A minibinder against eugenol synthase 1

The target is eugenol synthase 1 from Pentapetalae.

Target sequence: MSKNKRSSRSMAVAKPKVKTSTIYLFLHIFQLIINKHERCFRSSLAVLVYEEDIGVFTIKVATDPRACNRVVIYRPAANLISQLELISLWEKKTGRSLNKVHVPEEEMVTLSESLPDPENIPISILHSVFVKGVTANFEVGEDDVEASALYPDLKVTTIDELLNIFLCNPPKPVSAAFE

Starting binder sequence: MEIKVEQVETEDGEKVLIYIDGELVAIADKEDFEKEFGNPEAIKNFSEKEMVEVLRRLFRAMF

Folding the sequences together gives this model.
Amino acid sequence: MSKNKRSSRSMAVAKPKVKTSTIYLFLHIFQLIINKHERCFRSSLAVLVYEEDIGVFTIKVATDPRACNRVVIYRPAANLISQLELISLWEKKTGRSLNKVHVPEEEMVTLSESLPDPENIPISILHSVFVKGVTANFEVGEDDVEASALYPDLKVTTIDELLNIFLCNPPKPVSAAFE
Amino acid sequence: MEIKVEQVETEDGEKVLIYIDGELVAIADKEDFEKEFGNPEAIKNFSEKEMVEVLRRLFRAMF
């Protein structure tokens, strides 16, 4: 798991007993897609989650003896989506077409290496999430347990629900956070 | 649920470490934490709902 990519100059969160290969919030990734970074990169599936759901999950795992000394996997199936599917759902909900540009993986890598900080960061994130699929394609150990097995009744806010939330409160442009 | 807070000096500055039932759940820069939430020690008395909100805001700030 990549714990080393937390912000070094702002707030950081550690989850030493909870293993996600990488947690990406729906809000942050959605901001990248709908602003200047709305490029279509093809199509590994990604798990994009609601930060309140992770907050509830974190407390449950921290207080649960069944999770002691175990890795608990958080990748709810209801939040699995490709970049193209996410864009298509947003277009349907807004009634608008986004300008989509297909970018091959090699071009993404070249761009991420040639752009200066912080301009390279959004490209690197989108490559990790939607080309490498780091939120979903990690190996699961024999002693690992899925969050859904421990907490079958835990609320999961779906992609459809998240898009509805943001119809009324569009997220701020991610470029403001990176620039 | 038992909340514990440690404030520590590291190479990258002062950090706030948050534990729930002995499990480390969050590390934040002290300066940034204080701007957002005030005194780190005050969260020791937070309810589960209040701690969900703290964690939600910390996760949002990671990116």

All structures and binding effects described here are computed predictions, and none has been measured.

The E23T+M62Q mutant should bind the target more tightly than the starting design. On the binder's third strand, E23 lies against target K17 and A62. The shorter T23 keeps A62, packs against V18 and hydrogen-bonds to the backbone of P16. In the binder's last helix, M62 touches target V13, whereas Q62 makes a backbone hydrogen bond with target H28. The pose shifts, costing binder R56 its salt bridge to target E51, and binder F59 and F63 their contacts with target V13 and Y24. The new hydrogen bonds may help, but neither mutation can be credited alone. This mutant becomes the baseline.

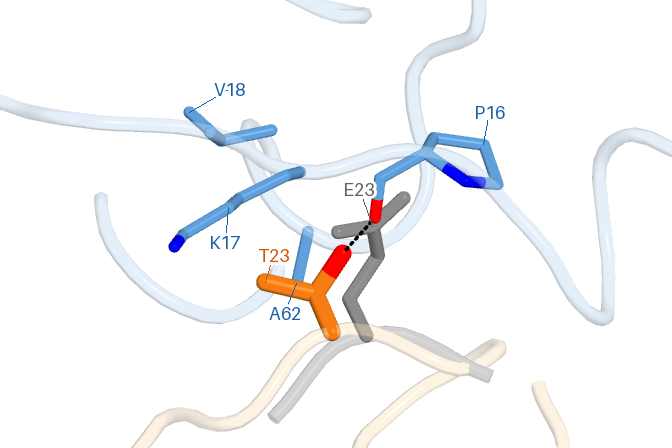
Binder mutation E23T near target P16, K17, V18 and A62, with the old side chain in gray, the new one in orange and target residues in blue. In every panel, a dashed line is a polar contact in that particular model; the text follows the consensus of the predictions, so the two can differ.

The predicted grip of the G22I+L55S mutant loosens sharply. Binder G22, in a loop, only grazes target P16, while I22 rests against K15 and P16. In the last helix, binder L55 covers target G55, T58 and I59, but the small, polar serine reaches only G55. Binder R56 regains its salt bridge, D21 leaves target T63, and T23 moves its hydrogen bond from target P16 to A62. Lost hydrophobic packing is a plausible cause, though replacing a flexible glycine could also strain the loop. The baseline stays.

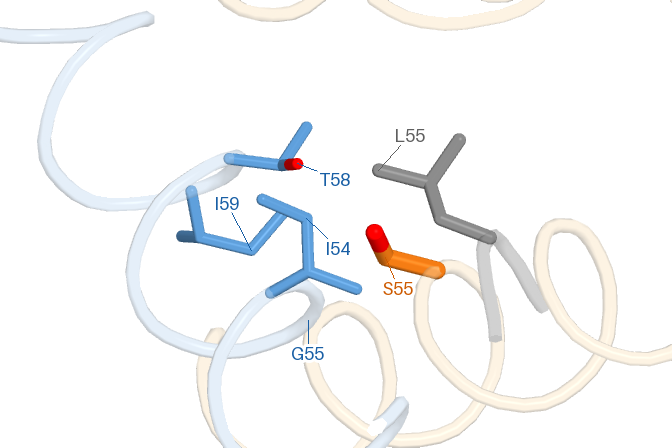
Binder mutation L55S beside target I54, G55, T58 and I59.

For F59A, the computed binding verdict is unfavorable. The ring of binder F59 extends from the last helix onto target I54, whereas alanine makes only glancing contact with target L25, H28 and E51. Binder F63 picks up target Y24, evidently without making up the loss. The site seems to need a large hydrophobic side chain, and F59 is kept.

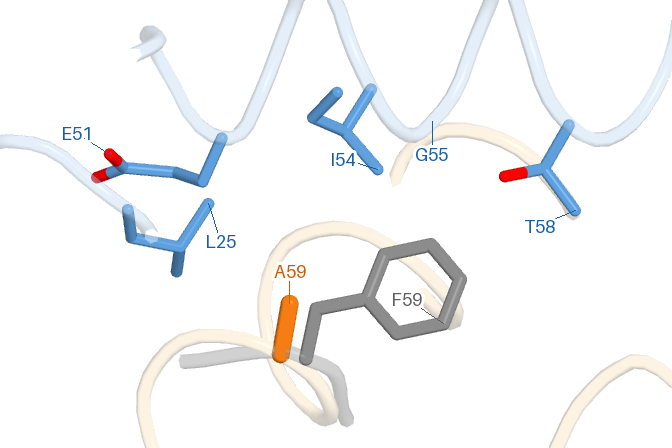
Binder mutation F59A among target L25, E51, I54, G55 and T58.

The predicted effect of M1E+R56D is strongly unfavorable for binding. In the baseline, the binder's N-terminal M1 touches target T63, and R56 lies along target E51 and E52. The mutant cannot be placed reliably on the target, so its contacts are unknown. An aspartate facing those glutamates would probably be repelled, but M1E may contribute too. Both mutations are dropped.

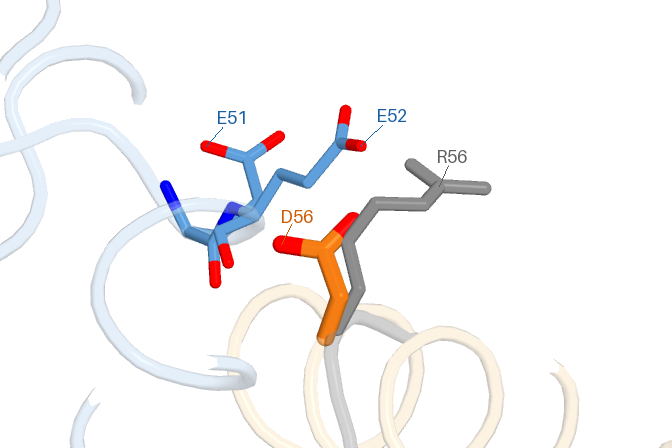
Binder mutation R56D laid onto the earlier design's pose, beside target E51 and E52.

With D21E+R60K, the binder's modelled hold on the target loosens greatly. Binder D21 sits in a loop against target T63. Binder R60, in the last helix, packs against target L27, makes a backbone hydrogen bond with H28 and forms a salt bridge with E51. Both mutations preserve charge, yet no dependable pose emerges. Side-chain shape apparently matters at one or both positions, and the baseline stands.

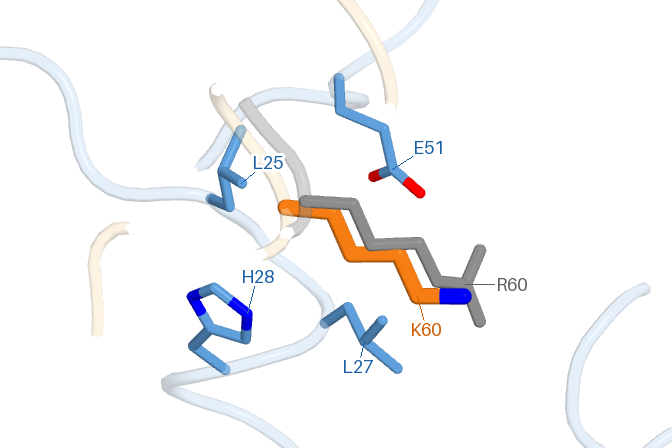
Binder mutation R60K near target L25, L27, H28 and E51.

The R60E mutant should bind less tightly than the baseline. Glutamate still touches target L27 but loses the hydrogen bond with H28 and the salt bridge with E51, which now faces a like charge. Binder F63 gains target Y24, while binder T23 and V52 lose target V18 and G55, respectively. This single mutation suggests that arginine's polar contacts are valuable, and R60 stays.

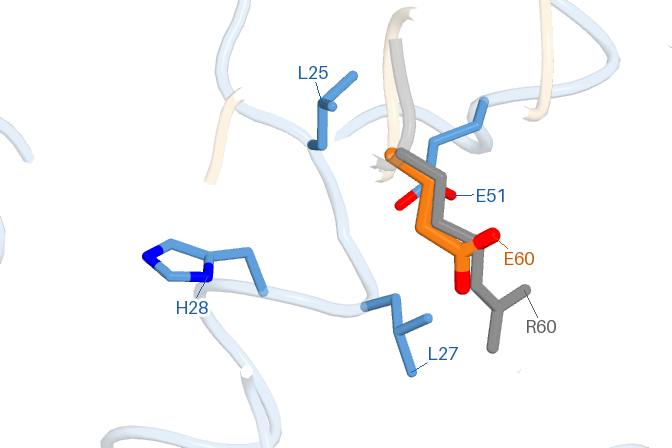
Binder mutation R60E near target L25, L27, H28 and E51.

The predicted grip of the F63H mutant neither tightens nor loosens appreciably. At the binder's C-terminus, F63 nestles against target H28, L32 and I125. The more polar histidine only brushes H28, and the pose shifts. The contacts do not explain why losing this packing costs so little. The baseline keeps F63.

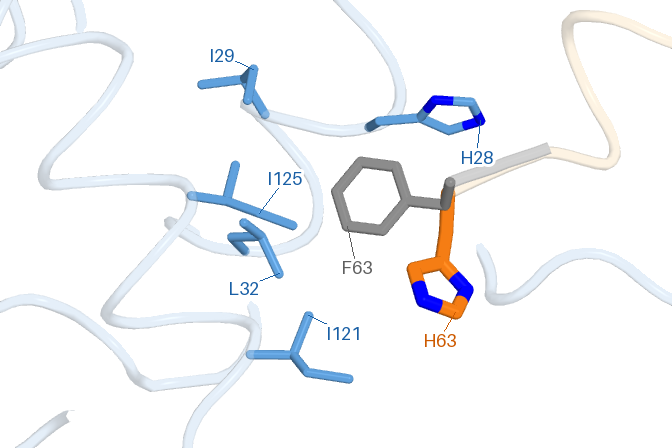
Binder mutation F63H near target H28, I29, L32, I121 and I125.

For D21L, the computed verdict is strongly unfavorable. Leucine replaces the binder aspartate that touches target T63, and no credible pose remains. Aspartate often stabilizes tight turns, so the damage may lie in the binder's own loop. The mutation is discarded.

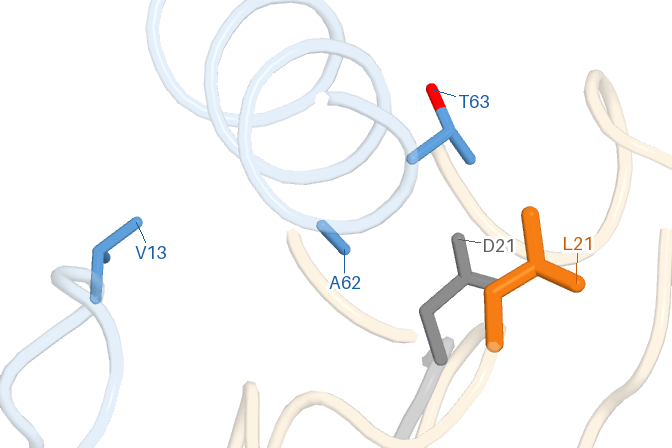
Binder mutation D21L near target V13, A62 and T63.

The predicted effect of D21F is strongly unfavorable as well. With an aromatic ring in place of the aspartate next to target T63, the binder again has no well-defined placement. Glutamate, leucine and phenylalanine are all larger than aspartate, so this loop may need a short polar residue, although the glutamate is tested only alongside R60K. D21 stays.

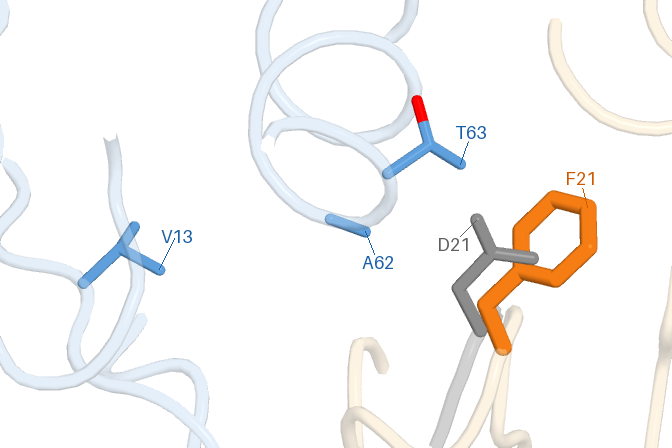
Binder mutation D21F near target V13, A62 and T63.

With R56A, the modelled hold on the target tightens greatly. Binder R56 packs against target E51 and E52 but forms no salt bridge in the baseline, and alanine touches the same residues. No new contact explains the gain, and binder T23 even loses its hydrogen bond to target P16 and its contact with V18. Alanine may stabilize the binder's helix and let it sit close without having to accommodate a long, flexible side chain. R56A joins E23T+M62Q in the new baseline.

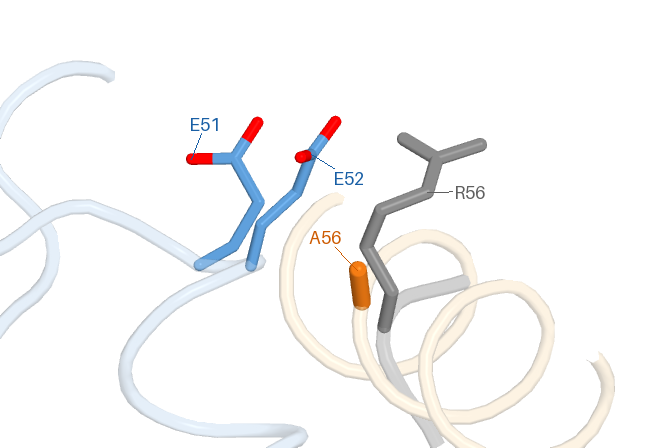
Binder mutation R56A facing target E51 and E52.

The Y19L+I20Q mutant should bind far less tightly than the baseline. Both positions are on the binder's second strand, where Y19 has no lasting target contact and I20 packs against target A62. The mutant yields no trustworthy pose. Glutamine may spoil a hydrophobic contact, or either mutation may disturb the binder's sheet. Neither is kept.

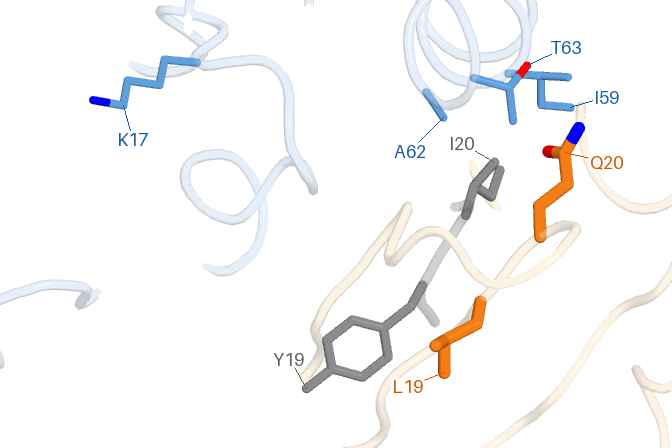
Binder mutations Y19L+I20Q near target K17, I59, A62 and T63.

The predicted grip of the Q62R mutant is essentially unchanged. Binder Q62 no longer has a persistent target contact in the current baseline, and arginine finds none either. An added positive charge without a partner would be expected to do little, and Q62 remains.

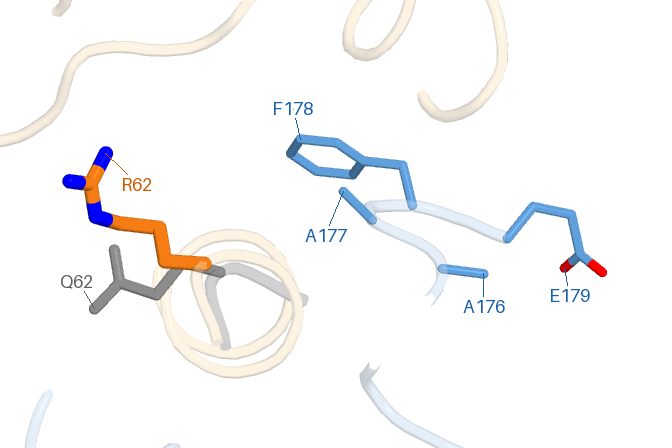
Binder mutation Q62R near target A176, A177, F178 and E179.

For L58M+R60Y, the computed verdict is unfavorable. In the binder's last helix, M58 packs against target F178, which L58 only skims. Binder Y60 keeps the backbone hydrogen bond with target H28, packs against L25, H28, E51, P171 and V174, and hydrogen-bonds to the backbone of K172. The pose shifts, bringing binder I20 and M51 against target I59. However, position 60 loses its contact with target L27 and its salt bridge to E51. As with R60E, the missing salt bridge may be decisive, though L58M could share the blame. The baseline stays.

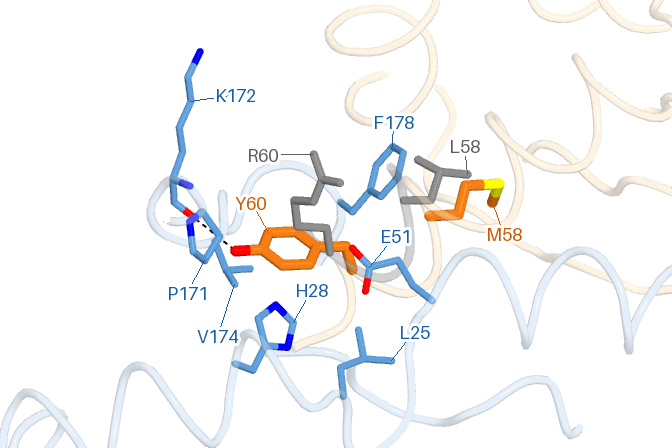
Binder mutations L58M+R60Y near target L25, H28, E51, P171, K172, V174 and F178.

The predicted effect of D29W+E36F is neutral for binding. Binder D29, on the third strand, and E36, in the first helix, have no sustained contact with the target. Their aromatic replacements make none either, although the pose shifts. Hydrophobic bulk seems to offer nothing where it does not engage the target, and neither mutation is carried forward.

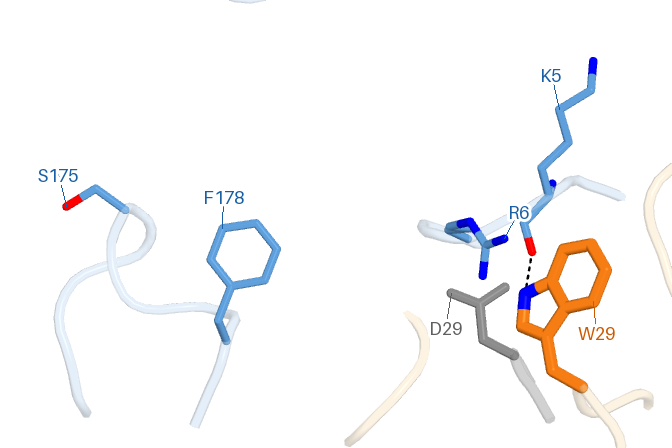
Binder mutation D29W near target K5, R6, S175 and F178.

With A56N, the modelled hold on the target loosens sharply. Binder A56 rests against target E51 and E52. Asparagine keeps E52 and hydrogen-bonds to it and to the backbone of target G55, but gives up E51. The pose shifts, and binder I20 gains target I59 while binder R60 and F63 lose target L27 and L32. The new hydrogen bonds may pull the helix out of place, and asparagine is also a poorer helix former. Alanine's advantage over arginine, and the poor showing of the mutant containing R56D, likewise point to a small nonpolar residue here. A56 stays.

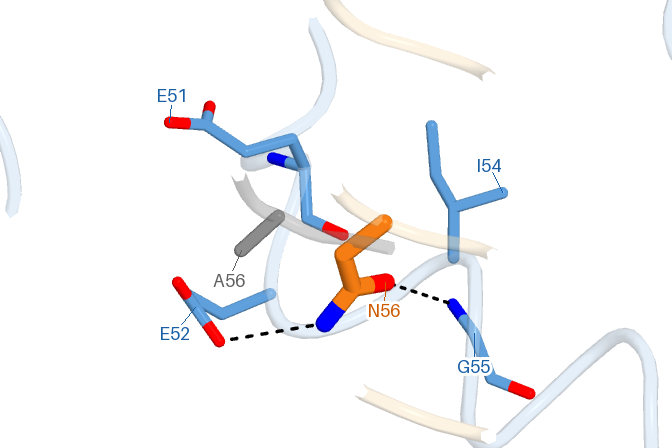
Binder mutation A56N beside target E51, E52, I54 and G55.

The best design overall is E23T+R56A+M62Q. It has a confidently modelled interface and is predicted to bind far better than the starting design.

Final binder sequence: MEIKVEQVETEDGEKVLIYIDGTLVAIADKEDFEKEFGNPEAIKNFSEKEMVEVLARLFRAQF

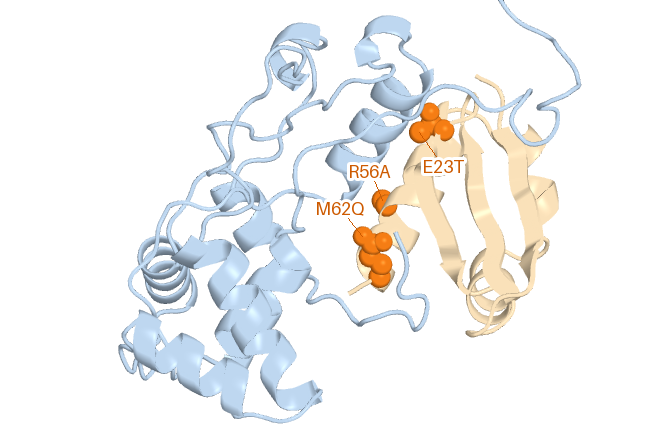
The final complex, with the target in pale blue, the binder in pale orange and the side chains that differ from the start as orange spheres.

The predictions favor a binder whose last helix lies closely along the target helix running from E51 to T63. Binder V52, L55 and F59 supply hydrophobic packing across target I54 to I59, with the clearest evidence for a large side chain at binder position 59. Position 56 does best with alanine against target E51 and E52. Position 60 favors arginine, which touches target L27 and H28 and forms the salt bridge with E51. Near target A62 and T63, the best design keeps binder I20 and D21 and adds T23, although the evidence for I20 and T23 comes only from paired mutations. Binder positions 29, 36, 62 and 63 tolerate the alternatives tried on their respective baselines. The predictions argue against enlarging D21, shrinking F59, placing long or polar side chains at position 56, and trading the R60 salt bridge for broader packing.